Target, YhjD from Planococcaceae: MSSLMTKELILHFENMIYLPFLLTILNKDRETIDNMPFKLKRPYLQLVDQAIKCAESDLRNTRIYMKRQQYKILQGTKDKLFTEYVFYYNGYEDHRKYLHYQLRNRTEELISVYFHQVTIEENPNRKNSWGSV

Starting minibinder: MFEFTEEDFEGLDEEDREILREAQDLYRFLKRRFGEPTATLLMNSGGAMPEILARLRRKRAAQQ

Backbone model:
């Protein structure tokens, strides 16, 4: 009996839920920024592009992991308040309900995580540059 | 906060006013989409904001 879903396993199943939606949002917002008249926008487009590339890499790695482990995720019951997902792994079947507002909030949190990641990688000494956070 | 006041626009030529206005539009978009903390992070991390602020400081010093 698998008495424990590992944190890695949960991360990959949730990446399958959030990252496609996150990438749709970021590509749309990139287009909006690209259409702005701001002449100095290129560094900001580069930051968004880096976040997209990081998310695409994570989704690709997740799809490889899922395929190699023969794990599956299916969308189950959906109503106005929640969507149910079924996680198939190691012969087990886990049913998980996600409230729609939680799905939205978590996606927004992940967008912030990717932006923090790429700003740190772009400017390794940035703590000295942008000060008190 | 990258909300500029009317005082910030005073004494700027049209090119600098346009750049400042456009930067404020970007900040407001980012804030609406991703929230204030993330918008501030992105504005500070993009290469344009230090240059914009430096232009404002040099201009004010030259006028005073």
């Amino acid at each position: 009996m698998s008495s424990l879903m590992t944190k890695e396993l949960i991360l990959h199943f949730e990446n399958m839920i959030y990252l496609p939606f996150l990438l749709t949002i970021l590509n749309k917002d990139r287009e909006t920024i690209d259409n702005m008249p701001f002449k100095l926008k290129r560094p900001y487009l580069q930051l968004v592009d880096q976040a997209i590339k990081c998310a695409e890499s994570d989704l690709r790695n997740t799809r490889i992991y899922m395929k190699r482990q023969q794990y599956k995720i299916l969308q189950g019951t959906k109503d106005k308040l929640f969507t149910e997902y079924v996680f198939y792994y190691n012969g087990y079947e886990d049913h998980r309900k996600y409230l729609h507002y939680q799905l939205r909030n978590r996606t927004e949190e992940l967008i912030s995580v990717y932006f923090h990641q790429v700003t740190i990688e772009e400017n390794p000494n940035r703590k000295n540059s942008w000060g008190s956070v | 906060m990258f909300e500029f006041t009317e005082e910030d626009f005073e004494g700027l030529d049209e090119e600098d006013r346009e750049i400042l206005r456009e930067a404020q539009d970007l900040y407001r978009f980012l804030k609406r989409r991703f929230g204030e903390p993330t918008a501030t992070l992105l504005m500070n991390s993009g290469g344009a904001m230090p240059e914009i602020l430096a232009r404002l400081r040099r201009k004010r010093a030259a006028q005073q």

All structures and outcomes here are computed predictions, not laboratory measurements.

## Design 1

Do the binder substitutions L to I at position 26, F to H at position 29 and R to H at position 33 impair binding? Yes, predicted binding is severely impaired, and no reliable complex emerges. Binder L26 and F29 originally cover the target's hydrophobic I33 and M36, while binder R33 forms a salt bridge with target D29. Histidine, polar and mostly uncharged, probably serves neither role well. The starting sequence remains the working design.

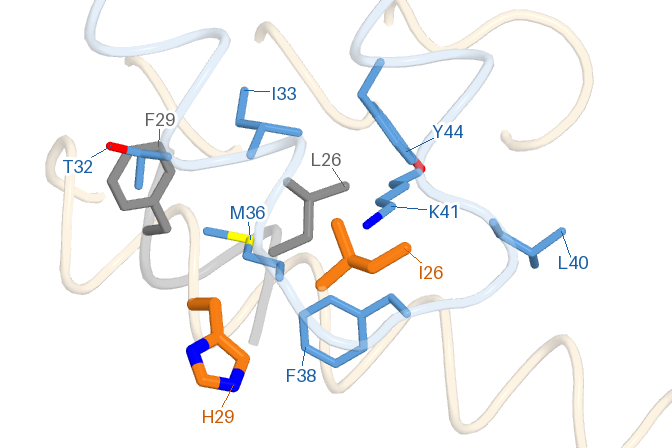
L to I at position 26 and F to H at position 29 near target I33, M36 and F38, with old side chains gray, new ones orange and target residues blue. The close-ups each come from a single predicted structure, whose polar contacts are dashed; the text follows the consensus of the predictions, so the two can differ.

## Design 2

What are E to D at position 22, L to F at position 26 and G to E at position 46 likely to do to binding? They are predicted to diminish it. Binder D22 and F26 keep their predecessors' partners, and E46 adds a hydrogen bond to target N123. However, binder M43 loses its backbone hydrogen bond to target Y44, and some packing on target L47 and F38 disappears, suggesting a shifted fit.

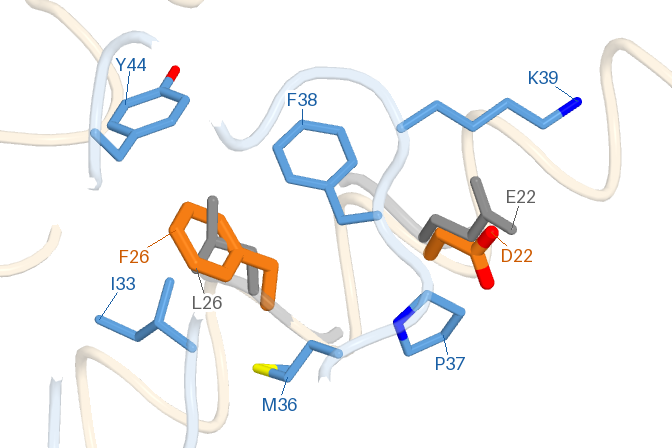
L to F at position 26 and E to D at position 22, beside target M36, P37, F38 and Y44.

## Design 3

Would A to Y at position 23, L to W at position 42 and S to E at position 45 hurt how the binder sticks? Yes, they are predicted to hurt badly, leaving its placement uncertain. The original side chains rest against target F38, L47, F115 and T119. All three replacements are larger, so crowding is a plausible cause.

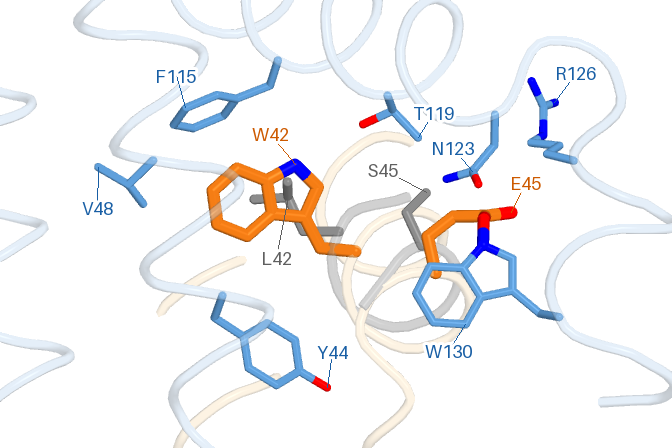
L to W at position 42 and S to E at position 45, near target Y44, F115 and T119.

## Design 4

If I to V at position 19, L to S at position 26 and A to L at position 48 were adopted, would they be worth keeping? No, predicted binding declines sharply, with no dependable bound structure. Binder L26 normally nestles among target I33, M36, F38 and Y44. A small, polar serine probably leaves that patch poorly covered, though the other substitutions may contribute.

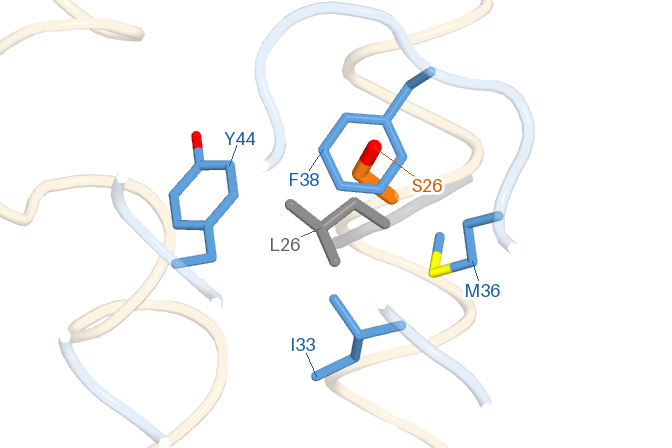
L to S at position 26, with target I33, M36, F38 and Y44.

## Design 5

After L to F at position 26, T to S at position 40 and A to M at position 48, does binding go down? Yes, it is predicted to fall steeply. Binder F26 keeps the same partners, and position 40 has no stable ones. Binder A48 lies against target F38, L40 and Y44, whereas M48 meets target L40 and P43. The longer side chain may not fit beside the two rings.

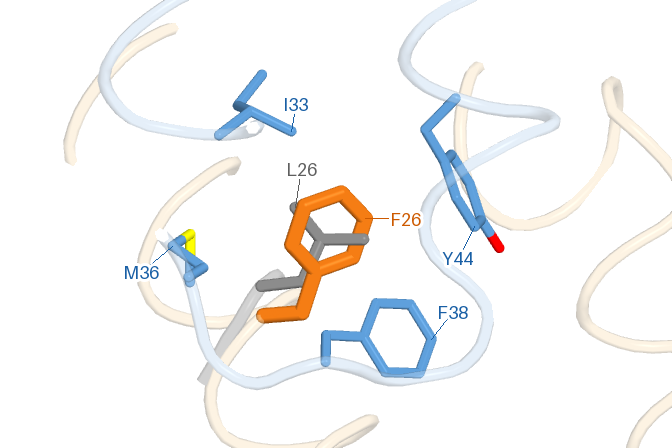
L to F at position 26, among target I33, M36, F38 and Y44.

## Design 6

Can F to W at position 29, L to V at position 30 and M to W at position 43 be regarded as beneficial? No, they are computed to be detrimental. Binder V30 reaches target Y44, but W43 only grazes that ring and lacks the backbone hydrogen bond of M43. Packing on target I33, P37 and F38 also thins, which may outweigh new contacts such as a salt bridge to target E108.

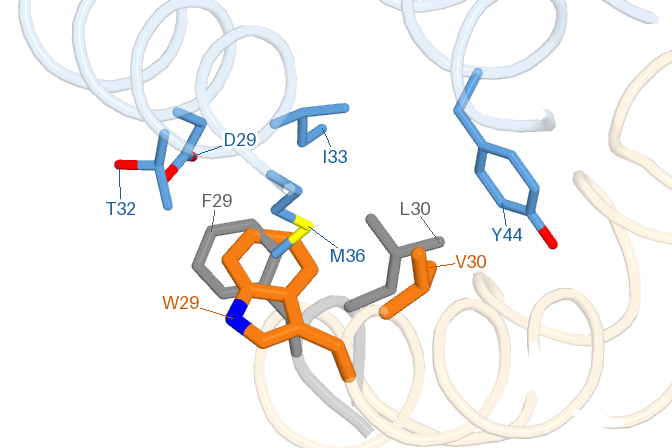
F to W at position 29 and L to V at position 30, near target D29, I33, M36 and Y44.

## Design 7

Do E to I at position 22, R to N at position 33 and L to Q at position 41 impair binding? Yes, modelled binding is greatly impaired, and the binder has no convincing position. Asparagine cannot reproduce the salt bridge from binder R33 to target D29, and polar glutamine may pack less well than leucine against target H116 and T119.

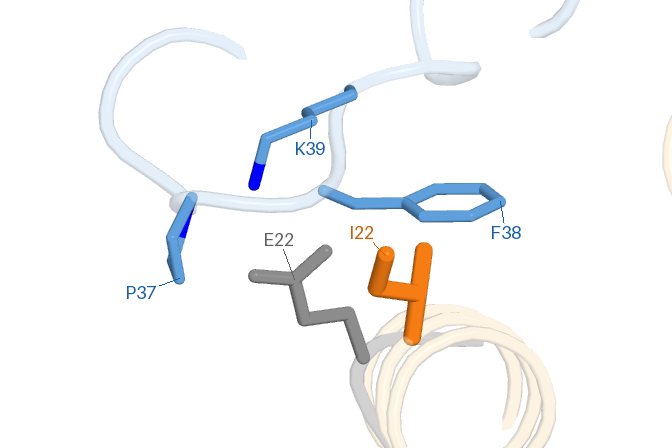
E to I at position 22, laid onto the working design's pose, with target P37, F38 and K39.

## Design 8

What are E to Q at position 22 and A to M at position 23 likely to do to binding? The prediction is a large loss. Binder A23 fits against target F38, but the longer M23 hardly reaches it. Binder Q22 lacks the contact with target P37, and binder L26 leaves target I33 and M36. Although binder M49 gains contacts, extra bulk at position 23 may displace the first helix.

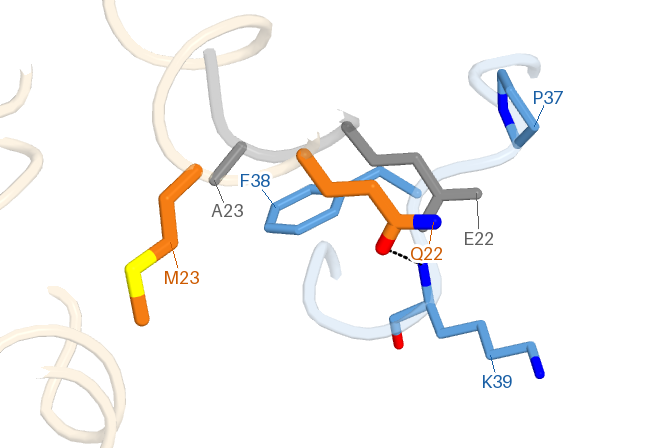
E to Q at position 22 and A to M at position 23, beside target P37, F38 and K39.

## Design 9

Would E to I at position 18 and F to L at position 29 hurt how the binder sticks? Yes, they are predicted to hurt. Binder position 18 has little contact either way. The ring of binder F29 spans target D29, T32, I33 and M36, while leucine retains only T32, suggesting that this stretch of helix needs a broader side chain.

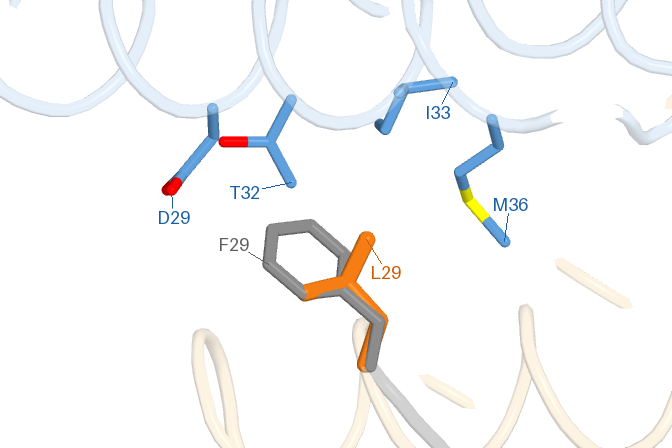
F to L at position 29, with target D29, T32, I33 and M36.

## Design 10

If D to K at position 25, F to V at position 34 and L to D at position 42 were adopted, would they be worth keeping? No, computed binding declines drastically, and no trustworthy complex forms. Binder F34 and L42 normally cover a hydrophobic surface including target L47, I111 and F115. Valine probably leaves a gap, and burying a charged aspartate there would be costly.

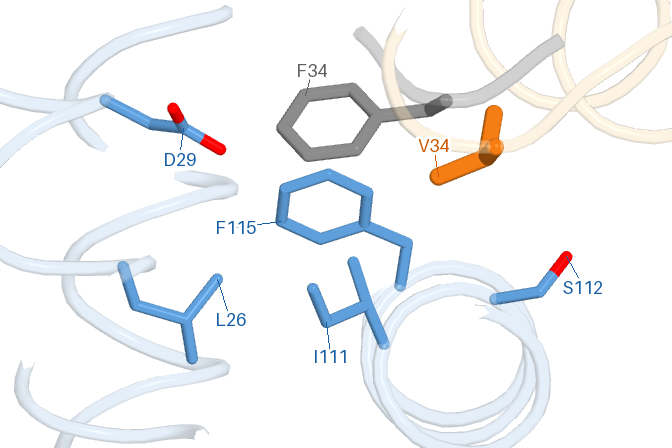
F to V at position 34, near target L26, D29, I111 and F115.

## Design 11

After E to R at position 22, L to A at position 30 and L to R at position 41, does binding go down? Yes, predicted binding drops a long way, and the bound arrangement is unclear. Arginine puts charge where binder L41 meets target H116 and T119. Binder L30 only skims target I33, so shrinking it may matter more for the binder's own fold.

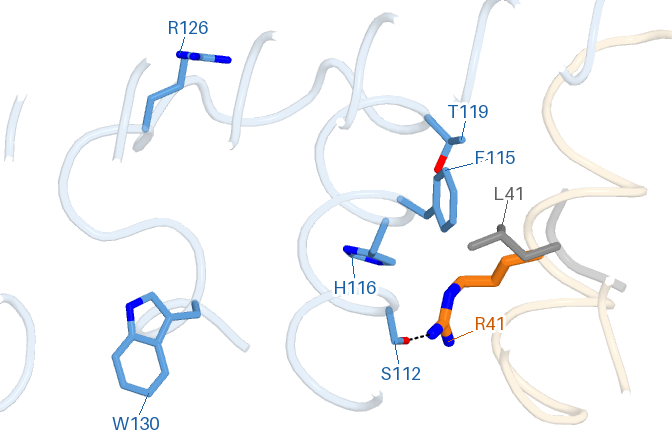
L to R at position 41, near target F115, H116 and T119.

## Design 12

Can L to K at position 30 and I to T at position 52 be regarded as beneficial? No, they are predicted to be highly detrimental, with no reliable docking. Binder I52 normally lies against F38 and L40 in a target loop. Threonine offers that loop less hydrophobic surface, and lysine may unsettle the binder's helices.

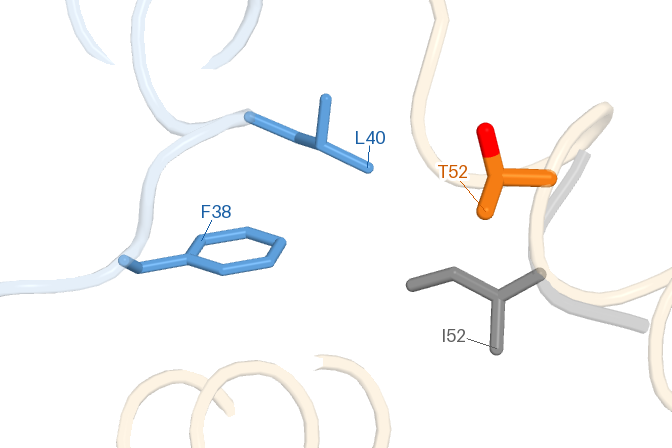
I to T at position 52, laid onto the working design's pose, with target F38 and L40.

## Design 13

Do L to F at position 26, L to I at position 42 and E to L at position 51 impair binding? Yes, predicted binding is impaired. Binder I42 keeps target F115 but trades target L47 for Y44, and binder L51 makes no lasting contact. As in both earlier designs with F26, binder position 48 loses target F38, hinting that the ring disturbs nearby packing.

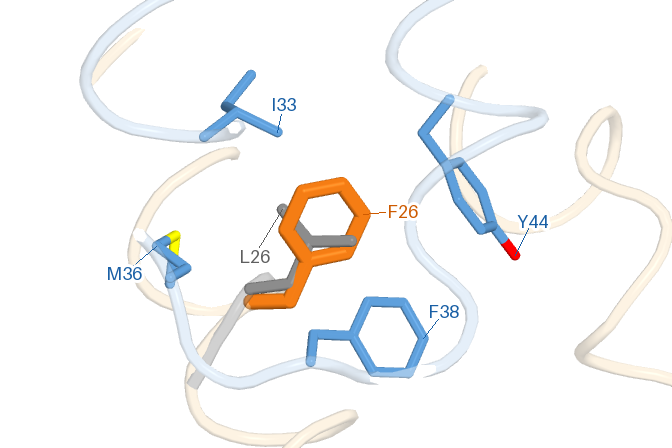
L to F at position 26, beside target I33, M36, F38 and Y44.

## Design 14

What are E to Q at position 22, F to W at position 29 and S to A at position 45 likely to do to binding? They are predicted to enhance it, and this becomes the working design. Binder Q22 and W29 preserve the earlier partners, while A45 keeps target T119 and adds target L47, a suitable neighbor for a methyl group. Binder R33 gains a salt bridge to target E108, though binder F34 loses target L26. Q22 and W29 each also appear in a poorer design, so the gain may depend on A45 or on the combination.

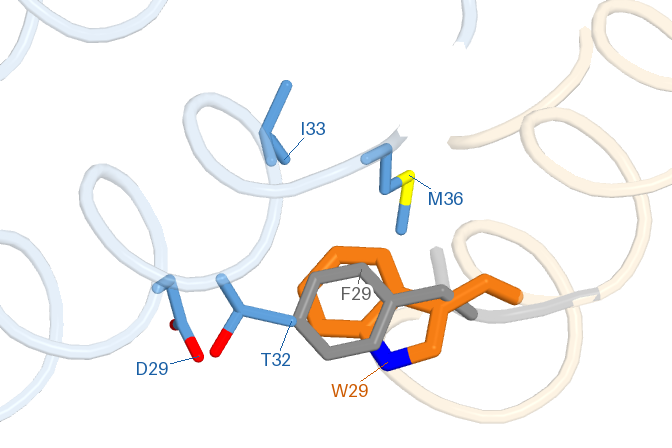
F to W at position 29, with target D29, T32, I33 and M36.

## Design 15

Would E to F at position 15, A to G at position 23 and L to I at position 41 hurt how the new working design sticks? Yes, they are expected to hurt. Binder F15 finds no consistent partner, G23 loses most of alanine's contact with target F38, and I41 lets go of target H116. Thinner packing probably contributes, and glycine may also loosen the helix.

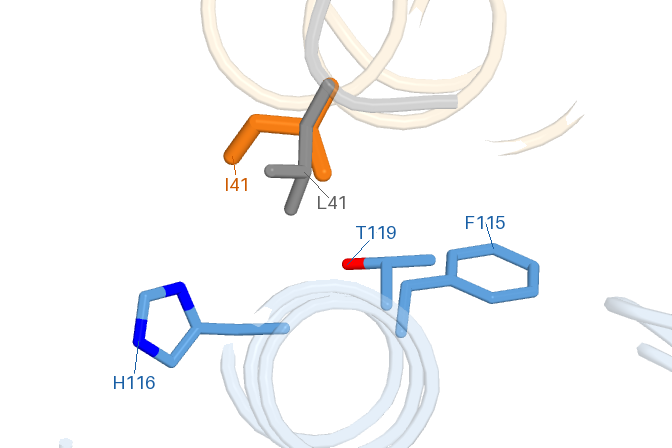
L to I at position 41, beside target F115, H116 and T119.

## Design 16

If Q to E at position 22, R to E at position 33 and L to A at position 42 were adopted, would they be worth keeping? No, modelled binding declines severely, without a credible complex. Binder R33 pairs with target D29 and E108, both of which glutamate would probably repel. Alanine is also likely too short to replace binder L42 against target L47 and F115.

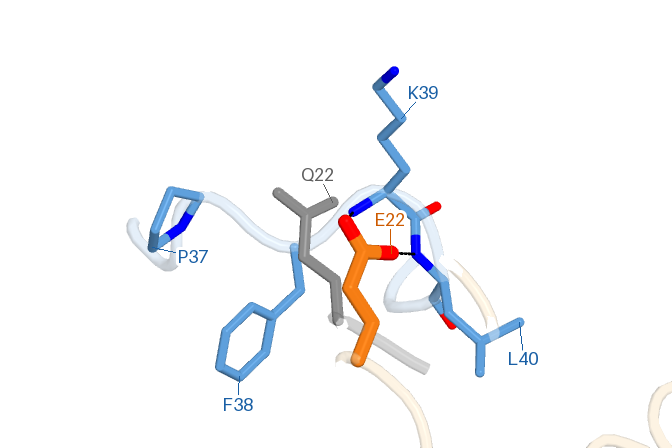
Q to E at position 22, near target P37, F38, K39 and L40.

## Design 17

After W to Y at position 29, L to I at position 41 and G to E at position 46, does binding go down? Yes, it is computed to fall sharply. Binder Y29 hydrogen bonds to target D29, and binder E46 forms a salt bridge with target R126. These additions apparently cannot offset reduced packing on target D29, M36 and H116 and the lost bridge to target E108.

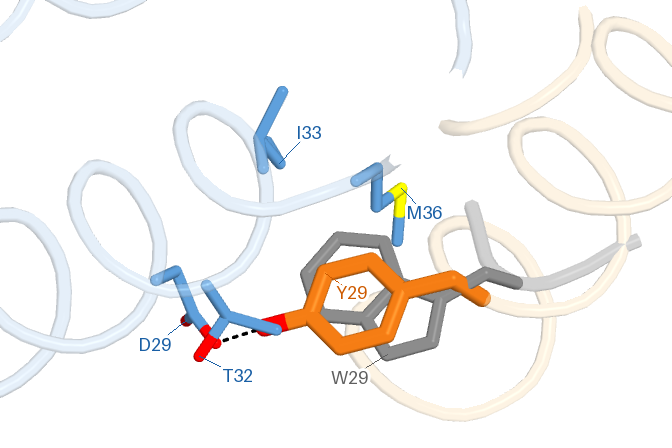
W to Y at position 29, with target D29, T32, I33 and M36.

## Design 18

Can I to L at position 19, A to S at position 48 and L to I at position 56 be regarded as beneficial? Yes, they are predicted to be beneficial, and all three enter the working design. Binder I19 only brushes target F38 and L40, whereas L19 settles against both. Binder positions 48 and 56 show no stable contact on either side of this comparison. Leucine's shape may suit the hydrophobic loop better, although it is not tested alone.

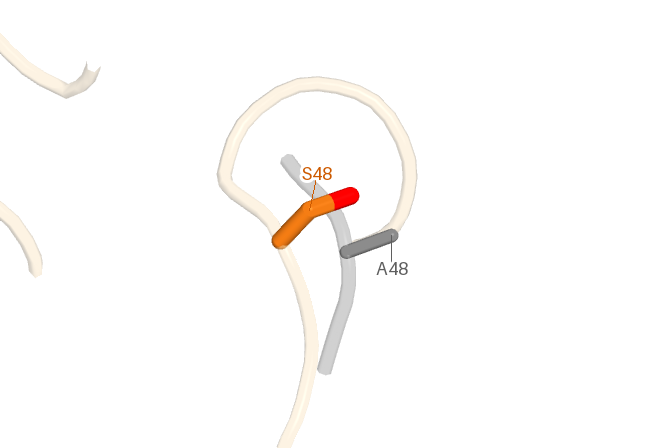
A to S at position 48, with no target residue near enough to be drawn.

## Design 19

Do F to Y at position 34 and T to I at position 40 impair binding? No, they improve predicted binding, and both are kept. Binder Y34 preserves the ring's packing against target D29, I111 and F115 and adds a hydrogen bond to D29, a plausible source of the gain. Binder I40 has no lasting target contact but could help indirectly. Binder S48 also picks up target L40, while binder R33 loses its bridge to target E108.

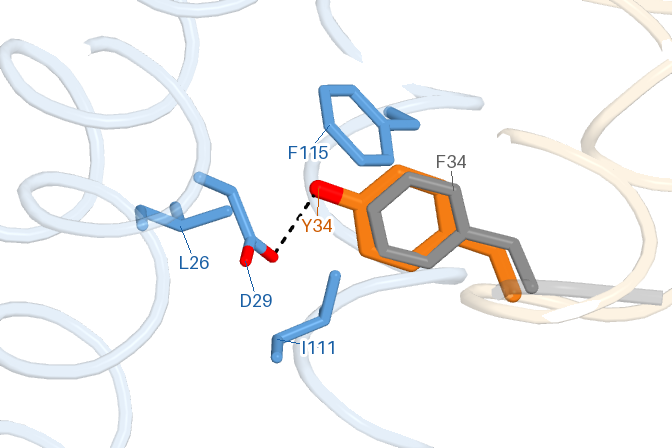
F to Y at position 34, near target L26, D29, I111 and F115.

## What this target wants from a binder

Design 19 is the best overall, with far better predicted binding than the start and a confidently modelled interface. It combines the substitutions of designs 14, 18 and 19.

Final sequence: MFEFTEEDFEGLDEEDRELLRQAQDLYRWLKRRYGEPTAILLMNAGGSMPEILARIRRKRAAQQ

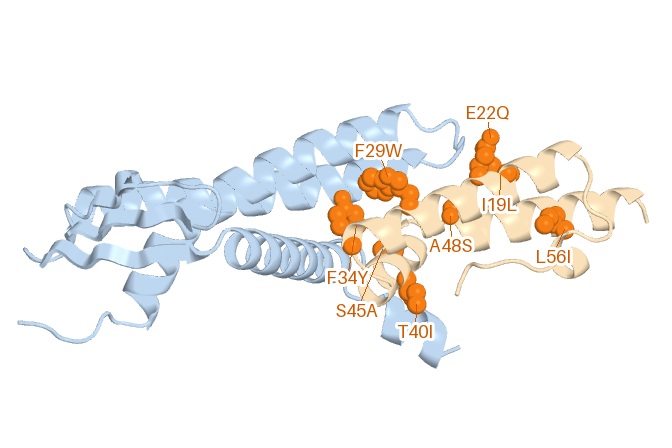
The whole final complex, with the target pale blue, the binder pale orange and side chains that differ from the start as orange spheres.

Because substitutions always come in groups, preferences at single positions are inferences. Around target F38, L40 and Y44, the predictions favor closely fitted, mostly hydrophobic binder side chains: leucine at 19 and 26, isoleucine at 52, alanine at 23 and a small residue at 48. They also favor retaining binder M43, with its backbone hydrogen bond to target Y44, and L30, despite its scant contact.

Along the target's D29 to M36 stretch, the predictions favor a broad hydrophobic ring at binder position 29, arginine at 33 for the salt bridge, and tyrosine at 34 for both packing and hydrogen bonding. In the binder's second helix, they favor leucines at 41 and 42 and alanine at 45 against target L47, F115, H116 and T119. Binder T38, never varied, hydrogen bonds to target S112.

The predictions argue against bulk at binder positions 23 and 48, glycine at 23, phenylalanine at 26, loss of the positive charge at 33, and polar or charged replacements at 26, 30, 41, 42 and 52. New polar contacts, such as those from glutamate at 46, appear not to pay when existing packing is lost.